Nanobody design against a bacterial single-stranded DNA-binding protein

An aspartate flanked by two glutamines on a helix marks the site this nanobody faces on a bacterial single-stranded DNA-binding protein. All structures and outcomes here are computed, and experiments might show different effects on binding.

Target: MWNNRVILSGNLVKDVEVKVTEGESSKHVANFTVAVQRPQSKDAVADFINCVAWGQPADYLGQYGKKGSHITIEGELRTRNYERDGQKVYVTEIYVSSCHVEKKKDIEESMEEE

Starting nanobody: QVQLQESGGGLVQAGGSLRLSCAVSGIKASEAIMYWYRQAPGKQRELVAIIFMDDRTVYADSAKGRFTISRDNTKNTVYLQMDNLKPEDTAVYYCNALYELRYYWGQGTQVTVSS

Predicted starting complex, target first:
Amino acid sequence: MWNNRVILSGNLVKDVEVKVTEGESSKHVANFTVAVQRPQSKDAVADFINCVAWGQPADYLGQYGKKGSHITIEGELRTRNYERDGQKVYVTEIYVSSCHVEKKKDIEESMEEE
Amino acid sequence: QVQLQESGGGLVQAGGSLRLSCAVSGIKASEAIMYWYRQAPGKQRELVAIIFMDDRTVYADSAKGRFTISRDNTKNTVYLQMDNLKPEDTAVYYCNALYELRYYWGQGTQVTVSS
């Protein structure tokens, strides 16, 4: 087994949108970006991490993933490329296997620890 | 117990319309992501439409412009309005819910479109 695992938490840059791909098997996908704060940063510098989710994780994020939401994701790093002006452009992204959107506690008795 | 009960299927001529219903019990349909899927003989089950809790909708290309998913919260029911039906739409149609990270499936309703 090859070792390729990412676990991170951060904030969604924008609302997550779900799309259905073309083809014989319709698939649903969400492409999104997570802002991850750097440890030890004095100025709240963040890294903007490209992510992709398919199926249930995509739908879950489409429902609950709003701009500014704090999320935790687990997945693997994958690359893809395309050509622009005769040059290959490489994009690295997290292919999400699981995710969780953290809910804010808005009323103390309405939200309890589990 | 969460239960999904589809109805409204049947035989219809090409160009016709049908409205499928999915009666939801055990949960509020407004608190789930609701789906319609279909499965034609010899094919894999495919997504037709999604409706999110805030009524945003997503459609497969084969359904766009002809099918409409909707929800009536007072009746706890999800619908699929199917217009301009084609023989290729012949399939068993399934209601599906994603609620609290679990999928729930109905038993399906047959739609047959004759040429």
């Amino acid at each position: 087994m090859w070792n390729n695992r990412v676990i991170l938490s951060g904030n969604l840059v924008k609302d997550v949108e779900v799309k259905v791909t073309e083809g014989e098997s319709s698939k649903h996908v969400a492409n999104f970006t997570v802002a991850v704060q750097r440890p030890q940063s004095k100025d709240a510098v963040a890294d903007f991490i490209n992510c992709v989710a398919w199926g249930q994780p995509a739908d879950y994020l489409g429902q609950y993933g709003k701009k500014g939401s704090h999320i935790t994701i687990e997945g693997e790093l994958r690359t893809r490329n395309y050509e622009r002006d005769g040059q290959k452009v490489y994009v690295t992204e997290i292919y999400v296997s699981s995710c969780h959107v953290e809910k804010k506690k808005d009323i103390e008795e309405s939200m309890e620890e589990e | 117990q969460v239960q999904l009960q589809e109805s409204g299927g049947g035989l219809v001529q090409a160009g016709g319309s049908l409205r499928l219903s999915c009666a939801v019990s055990g949960i509020k349909a407004s608190e789930a992501i609701m789906y319609w899927y279909r499965q034609a003989p010899g094919k894999q089950r495919e997504l037709v439409a999604i409706i999110f809790m805030d009524d945003r909708t997503v459609y497969a290309d084969s359904a766009k412009g002809r099918f409409t998913i909707s929800r009536d919260n007072t009746k706890n029911t999800v619908y699929l309005q199917m217009d301009n039906l084609k023989p290729e739409d012949t399939a068993v149609y399934y209601c599906n819910a994603l609620y609290e990270l679990r999928y729930y499936w109905g038993q399906g309703t047959q739609v047959t479109v004759s040429s």

Numbering runs sequentially along each chain, not by an antibody scheme. The target's helix carries Gln56, Asp59 and Gln63, with Val18, Val20 and His28 nearby. Each trial alters the parent, the best nanobody so far.

What does serine in place of Tyr103, in CDR3, do? Predicted binding is much stronger. The tyrosine lay against the target's Gln56, whereas serine hydrogen-bonds to it. Binder Asn96 and Tyr35 also gain contact with that glutamine, and Ile50 with target His28, although a salt bridge and a backbone hydrogen bond disappear elsewhere. The smaller side chain probably lets the nanobody settle around Gln56. Ser103 is carried forward.

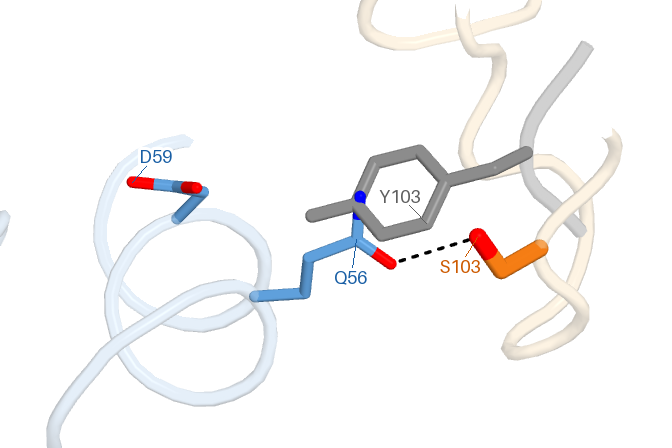
Serine (orange) in place of Tyr103 (gray), with target Gln56 and Asp59 (blue). Here and below, any dashes link polar atoms that lie close in one sampled model; a bond that most other predictions lack is treated as absent in the text.

How does aspartate in place of Glu31, in CDR1, fare? Computed binding is about the same. Neither acid makes lasting contact with the target, and the parent stays.

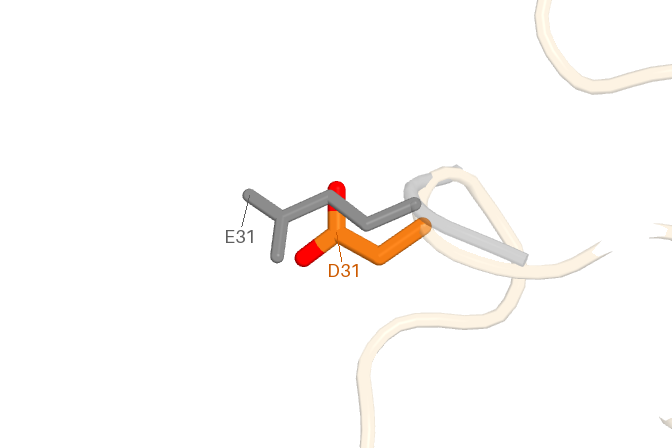
Aspartate in place of Glu31, with no target residue close enough to show.

What about tyrosine in place of Ile50 and histidine in place of Phe52, both in CDR2? The pair comes out far behind in the prediction. Position 50 trades contact with target His28 for a hydrogen bond to Asp59. Position 52 gains a hydrogen bond to target Gln63 but leaves Val18 and Asp59. The new bonds may not repay the lost packing, though neither change can be blamed individually.

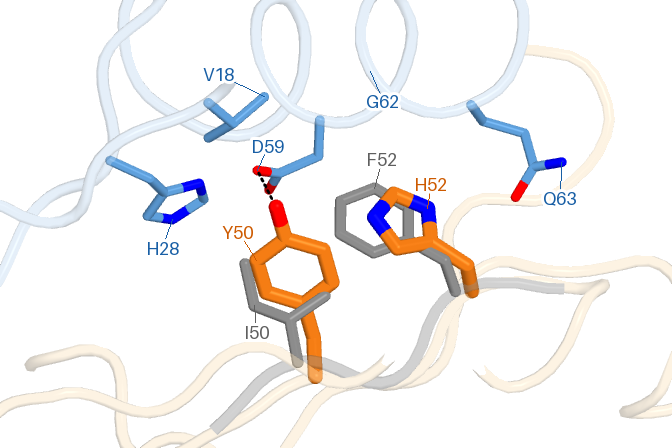
Tyrosine in place of Ile50 and histidine in place of Phe52, with target Val18, His28, Asp59 and Gln63.

What follows from aspartate in place of Glu31 together with isoleucine in place of Val58, in CDR2? Computed binding goes up. Asp31 again makes no steady contact, while Ile58 reaches target Val18 as well as Val20, which valine already touched. Since Asp31 alone was neutral, the gain probably comes from covering more of this hydrophobic patch. Both changes enter the parent.

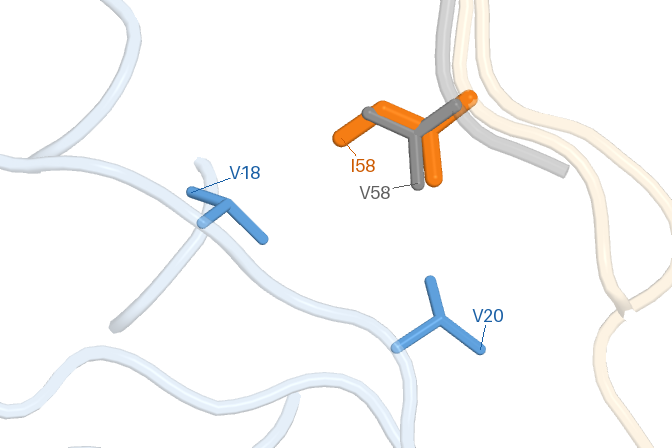
Isoleucine in place of Val58, with target Val18 and Val20.

How do tyrosine in place of Arg56 and threonine in place of Ile58, both in CDR2, compare? Predicted binding is much weaker, and the model finds no reliable placement for the nanobody. In the parent, Arg56 hydrogen-bonds to the backbone of target Gly62 and Ile58 covers the two valines. Disturbing both contacts may be too much.

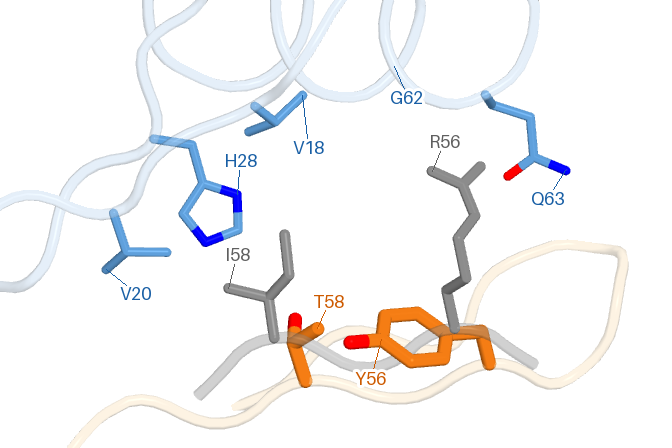
Tyrosine in place of Arg56 and threonine in place of Ile58, with target Val18, Val20 and Gly62.

What happens with arginine in place of Ile50? Computed binding drops sharply. Arginine keeps the contact with target His28, adds a hydrogen bond to it and forms a salt bridge with Asp59. These contacts do not explain the loss, but a long, charged side chain may be costly to fit here.

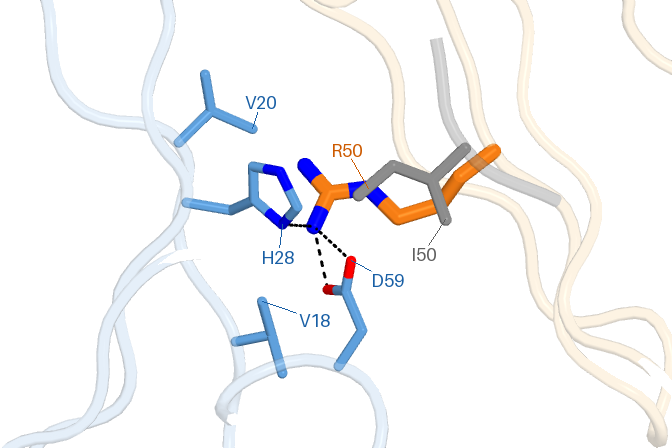
Arginine in place of Ile50, with target His28, Asp59, Val18 and Val20.

And tyrosine in place of Ser103? This reversal comes out far behind in the prediction. The hydrogen bond to target Gln56 gives way to simple packing, and a new contact between binder Leu98 and target Tyr60 does not compensate. This supports the idea that a small polar group suits the position.

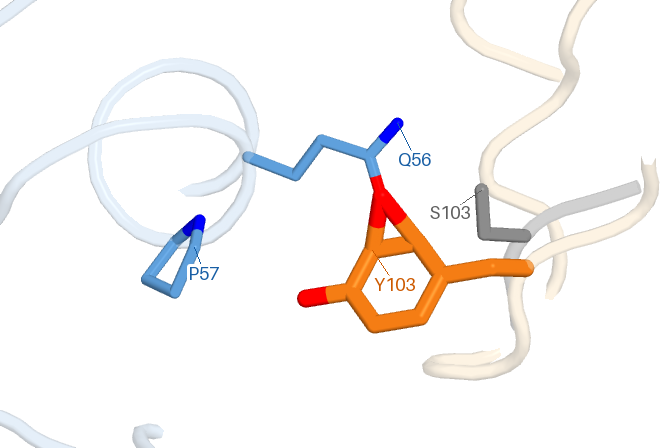
Tyrosine in place of Ser103, with target Gln56 and Pro57.

What does tyrosine in place of Arg56 do alone? Predicted binding is weaker. Tyrosine escapes arginine's closeness to the like-charged target Lys66, but loses the bond to Gly62 and finds no steady partner. The loss is milder than when Thr58 came with it, suggesting that threonine added to the earlier decline.

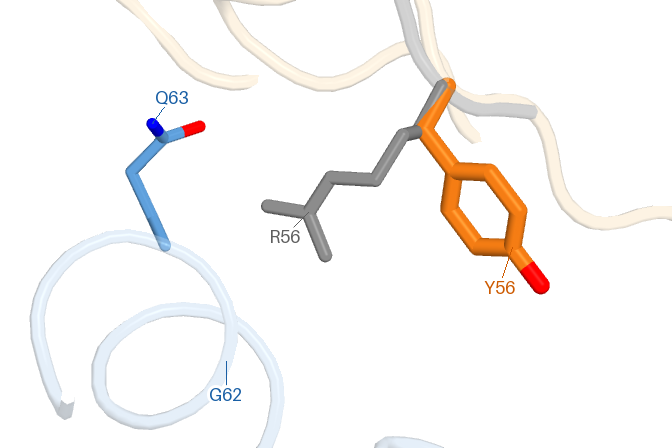
Tyrosine in place of Arg56, with target Gly62 and Gln63.

How does alanine in place of Tyr35, in CDR1, turn out? Computed binding is essentially unchanged. Tyrosine touched target His28, Gln56 and Asp59 and hydrogen-bonded to the last, while alanine keeps none of this. Binder Phe52 gains contact with target Gly62, but that hardly explains the tolerance. The parent keeps Tyr35.

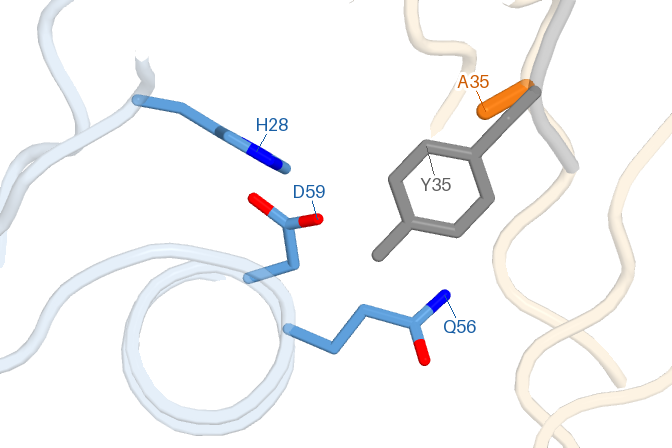
Alanine in place of Tyr35, with target His28, Gln56 and Asp59.

What about phenylalanine in place of the binder's Tyr59, in CDR2? It comes out level with the parent in the prediction and is not kept. Either ring only grazes target Val20, so the hydroxyl seems to matter little.

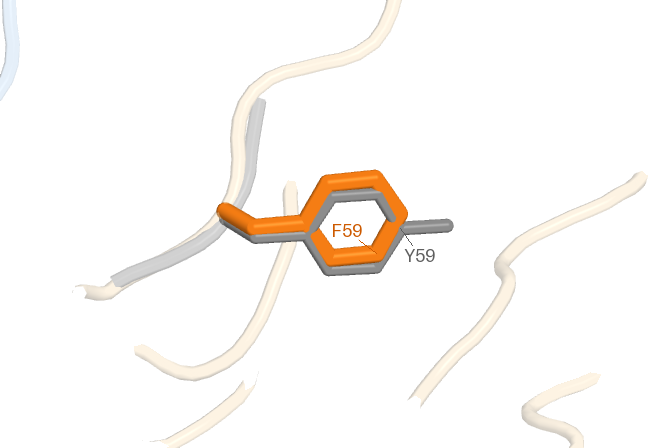
Phenylalanine in place of Tyr59, with no target residue close enough to show.

What comes of threonine in place of Ile50? Predicted binding is stronger. Threonine still rests against target His28, which binder Ile58 now reaches too, and binder Arg56 no longer sits close to target Lys66. With the bulky tyrosine and arginine both appearing in poorer designs, a smaller residue here plausibly allows a closer fit. Thr50 joins the parent.

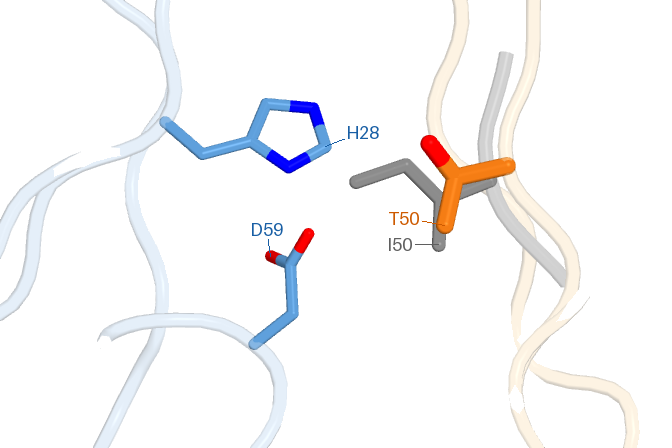
Threonine in place of Ile50, with target His28 and Asp59.

How does isoleucine in place of Asp54, in CDR2, fare? Computed binding goes down. Both residues merely brush target Gln63, but binder Arg56 moves its hydrogen bond from the backbone of target Gly62 to that of Val18. The aspartate may help hold the loop and its arginine in position.

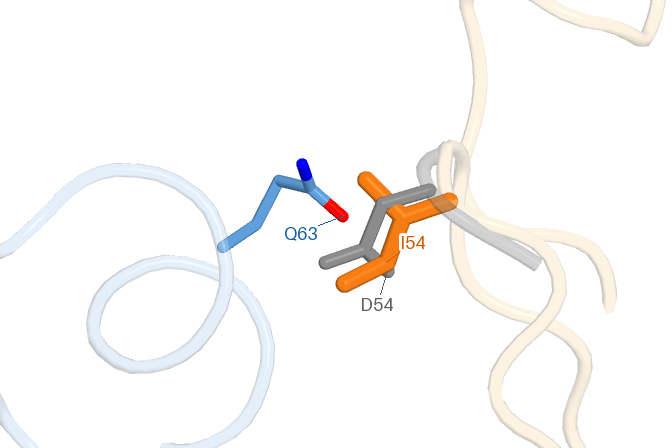
Isoleucine in place of Asp54, with target Gln63.

What is the effect of valine in place of Ile33, in CDR1? The variant comes out behind in the prediction. Isoleucine spans target Asp59 and Gln63, while the shorter valine reaches only Gln63. Binder Arg56 also loses its bond to Gly62, and a new salt bridge from binder Glu100 to target Lys103 does not make up the difference. Isoleucine's extra carbon seems to fill useful space.

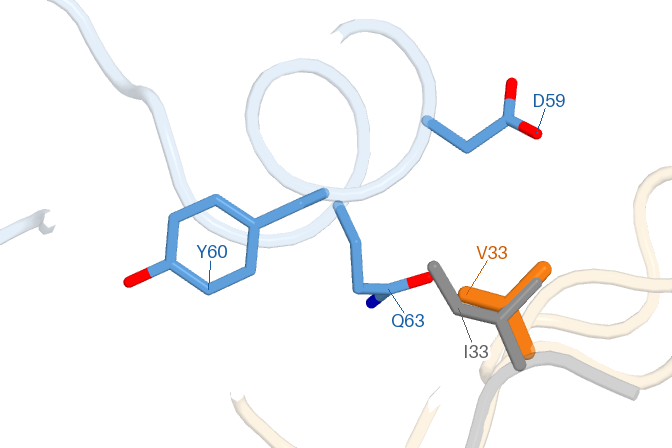
Valine in place of Ile33, with target Asp59, Tyr60 and Gln63.

And serine in place of Ala29, in CDR1? Predicted binding holds about steady. Neither residue engages the target consistently, and the parent stands.

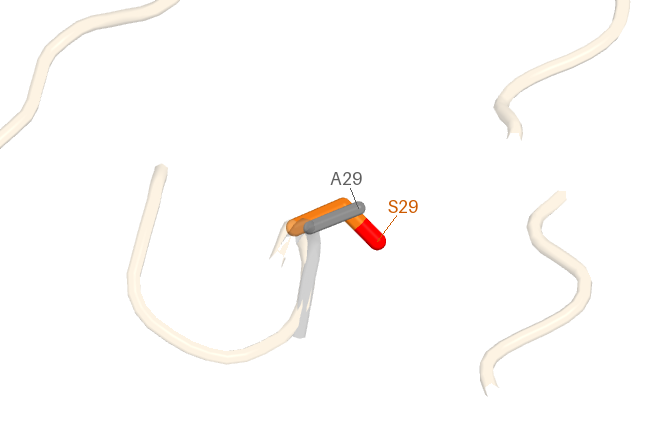
Serine in place of Ala29, with no target residue close enough to show.

What do threonine in place of Phe52 and lysine in place of Ser103 do together? Computed binding falls steeply. Phenylalanine covered target Asp59 and Gln63, whereas threonine scarcely reaches Gln63. Lysine lies against target Gln56 without serine's hydrogen bond, and binder Arg56 lets go of Gly62. Either change, or both, could be responsible.

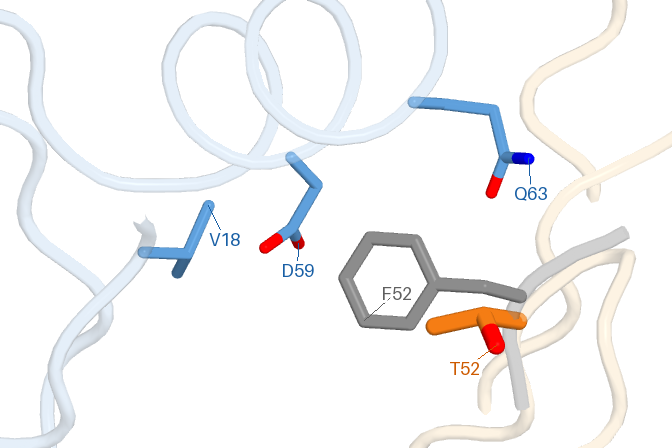
Threonine in place of Phe52, with target Val18, Asp59 and Gln63.

How does glycine in place of Glu100, in CDR3, compare? The prediction shows little difference. Glutamate has no steady partner in the parent, and glycine only skims target Tyr60 and Tyr64. The change is not kept.

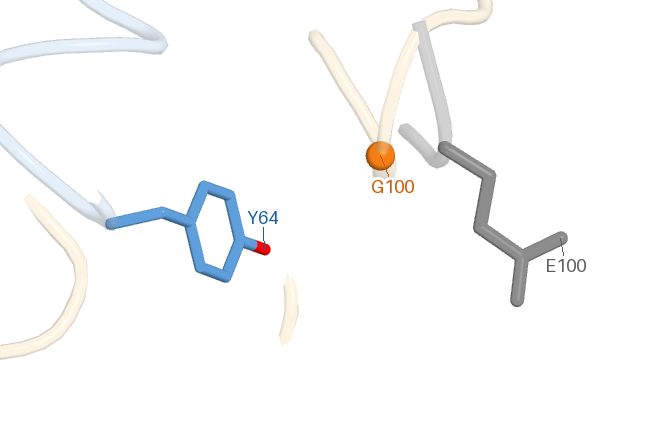
Glycine in place of Glu100, with target Tyr64.

What about tyrosine in place of Phe52 with glycine in place of Leu101, in CDR3? Predicted binding is far weaker. Tyr52 hydrogen-bonds to target His28 and Asp59 but leaves Gln63, and glycine gives up nearly all of leucine's contact with target Tyr60. Binder Ile58 also parts from His28, and binder Asp61 loses a backbone hydrogen bond to target Ser26. Lost packing is a plausible cause, but the two changes cannot be separated.

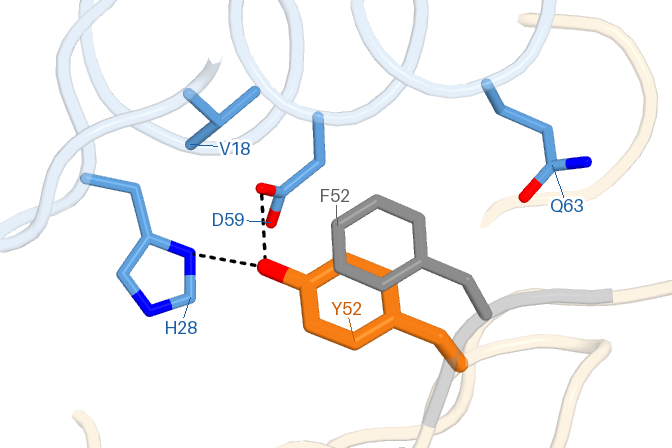
Tyrosine in place of Phe52, with target Val18, His28, Asp59 and Gln63.

What does aspartate in place of Tyr35 do? Computed binding goes down greatly, and no dependable arrangement of the complex emerges. Tyrosine lay against target Gln56 and Asp59, hydrogen-bonding to the latter. Because alanine was tolerated in an earlier parent, the likelier problem is a negative charge beside Asp59 rather than the missing ring.

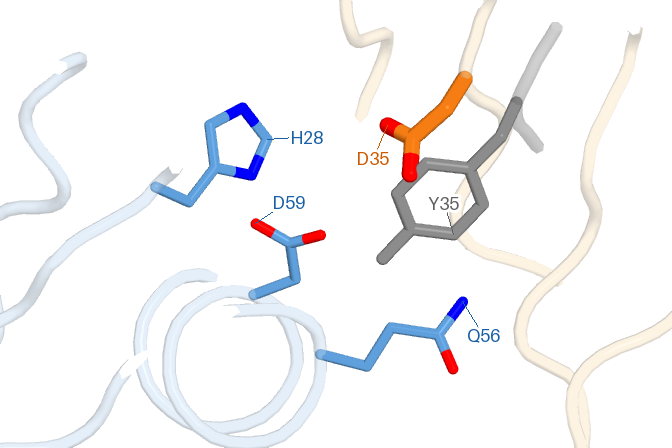
Aspartate in place of Tyr35, with target His28, Gln56 and Asp59.

The best design overall carries Asp31, Thr50, Ile58 and Ser103. Its interface is confidently modelled, and its predicted binding is much stronger than the starting nanobody's.

Final nanobody: QVQLQESGGGLVQAGGSLRLSCAVSGIKASDAIMYWYRQAPGKQRELVATIFMDDRTIYADSAKGRFTISRDNTKNTVYLQMDNLKPEDTAVYYCNALYELRSYWGQGTQVTVSS

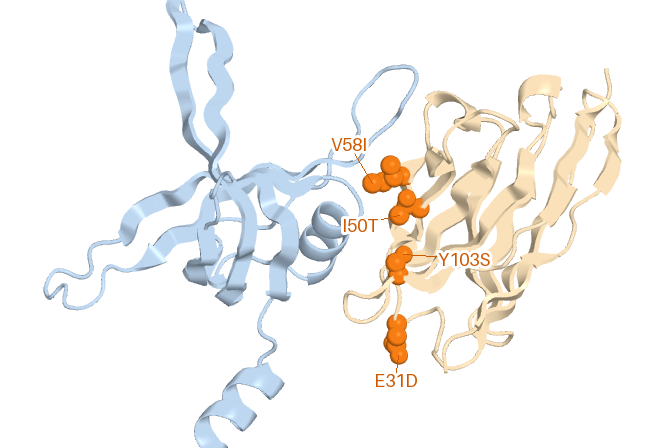
The final complex, with the target pale blue, the binder pale orange and side chains that differ from the start as orange spheres.

For this target, the predictions favor a small hydrogen-bonding residue at binder position 103, facing target Gln56, and a compact threonine at 50, against His28. They favor isoleucine at 58 to cover the target's Val18 and Val20, isoleucine at 33 to span Asp59 and Gln63, and arginine at 56 to reach the Gly62 backbone, perhaps supported by binder Asp54. The binder's Phe52 and Leu101 look worth keeping for their packing on the helix, although they were changed only in pairs with other changes. Binder positions 29, 31, 59 and 100 tolerate the substitutions tried, and 35 accepts alanine. The predictions argue against bulk at 103 or 50, an acid at 35, and giving up close packing merely to add hydrogen bonds.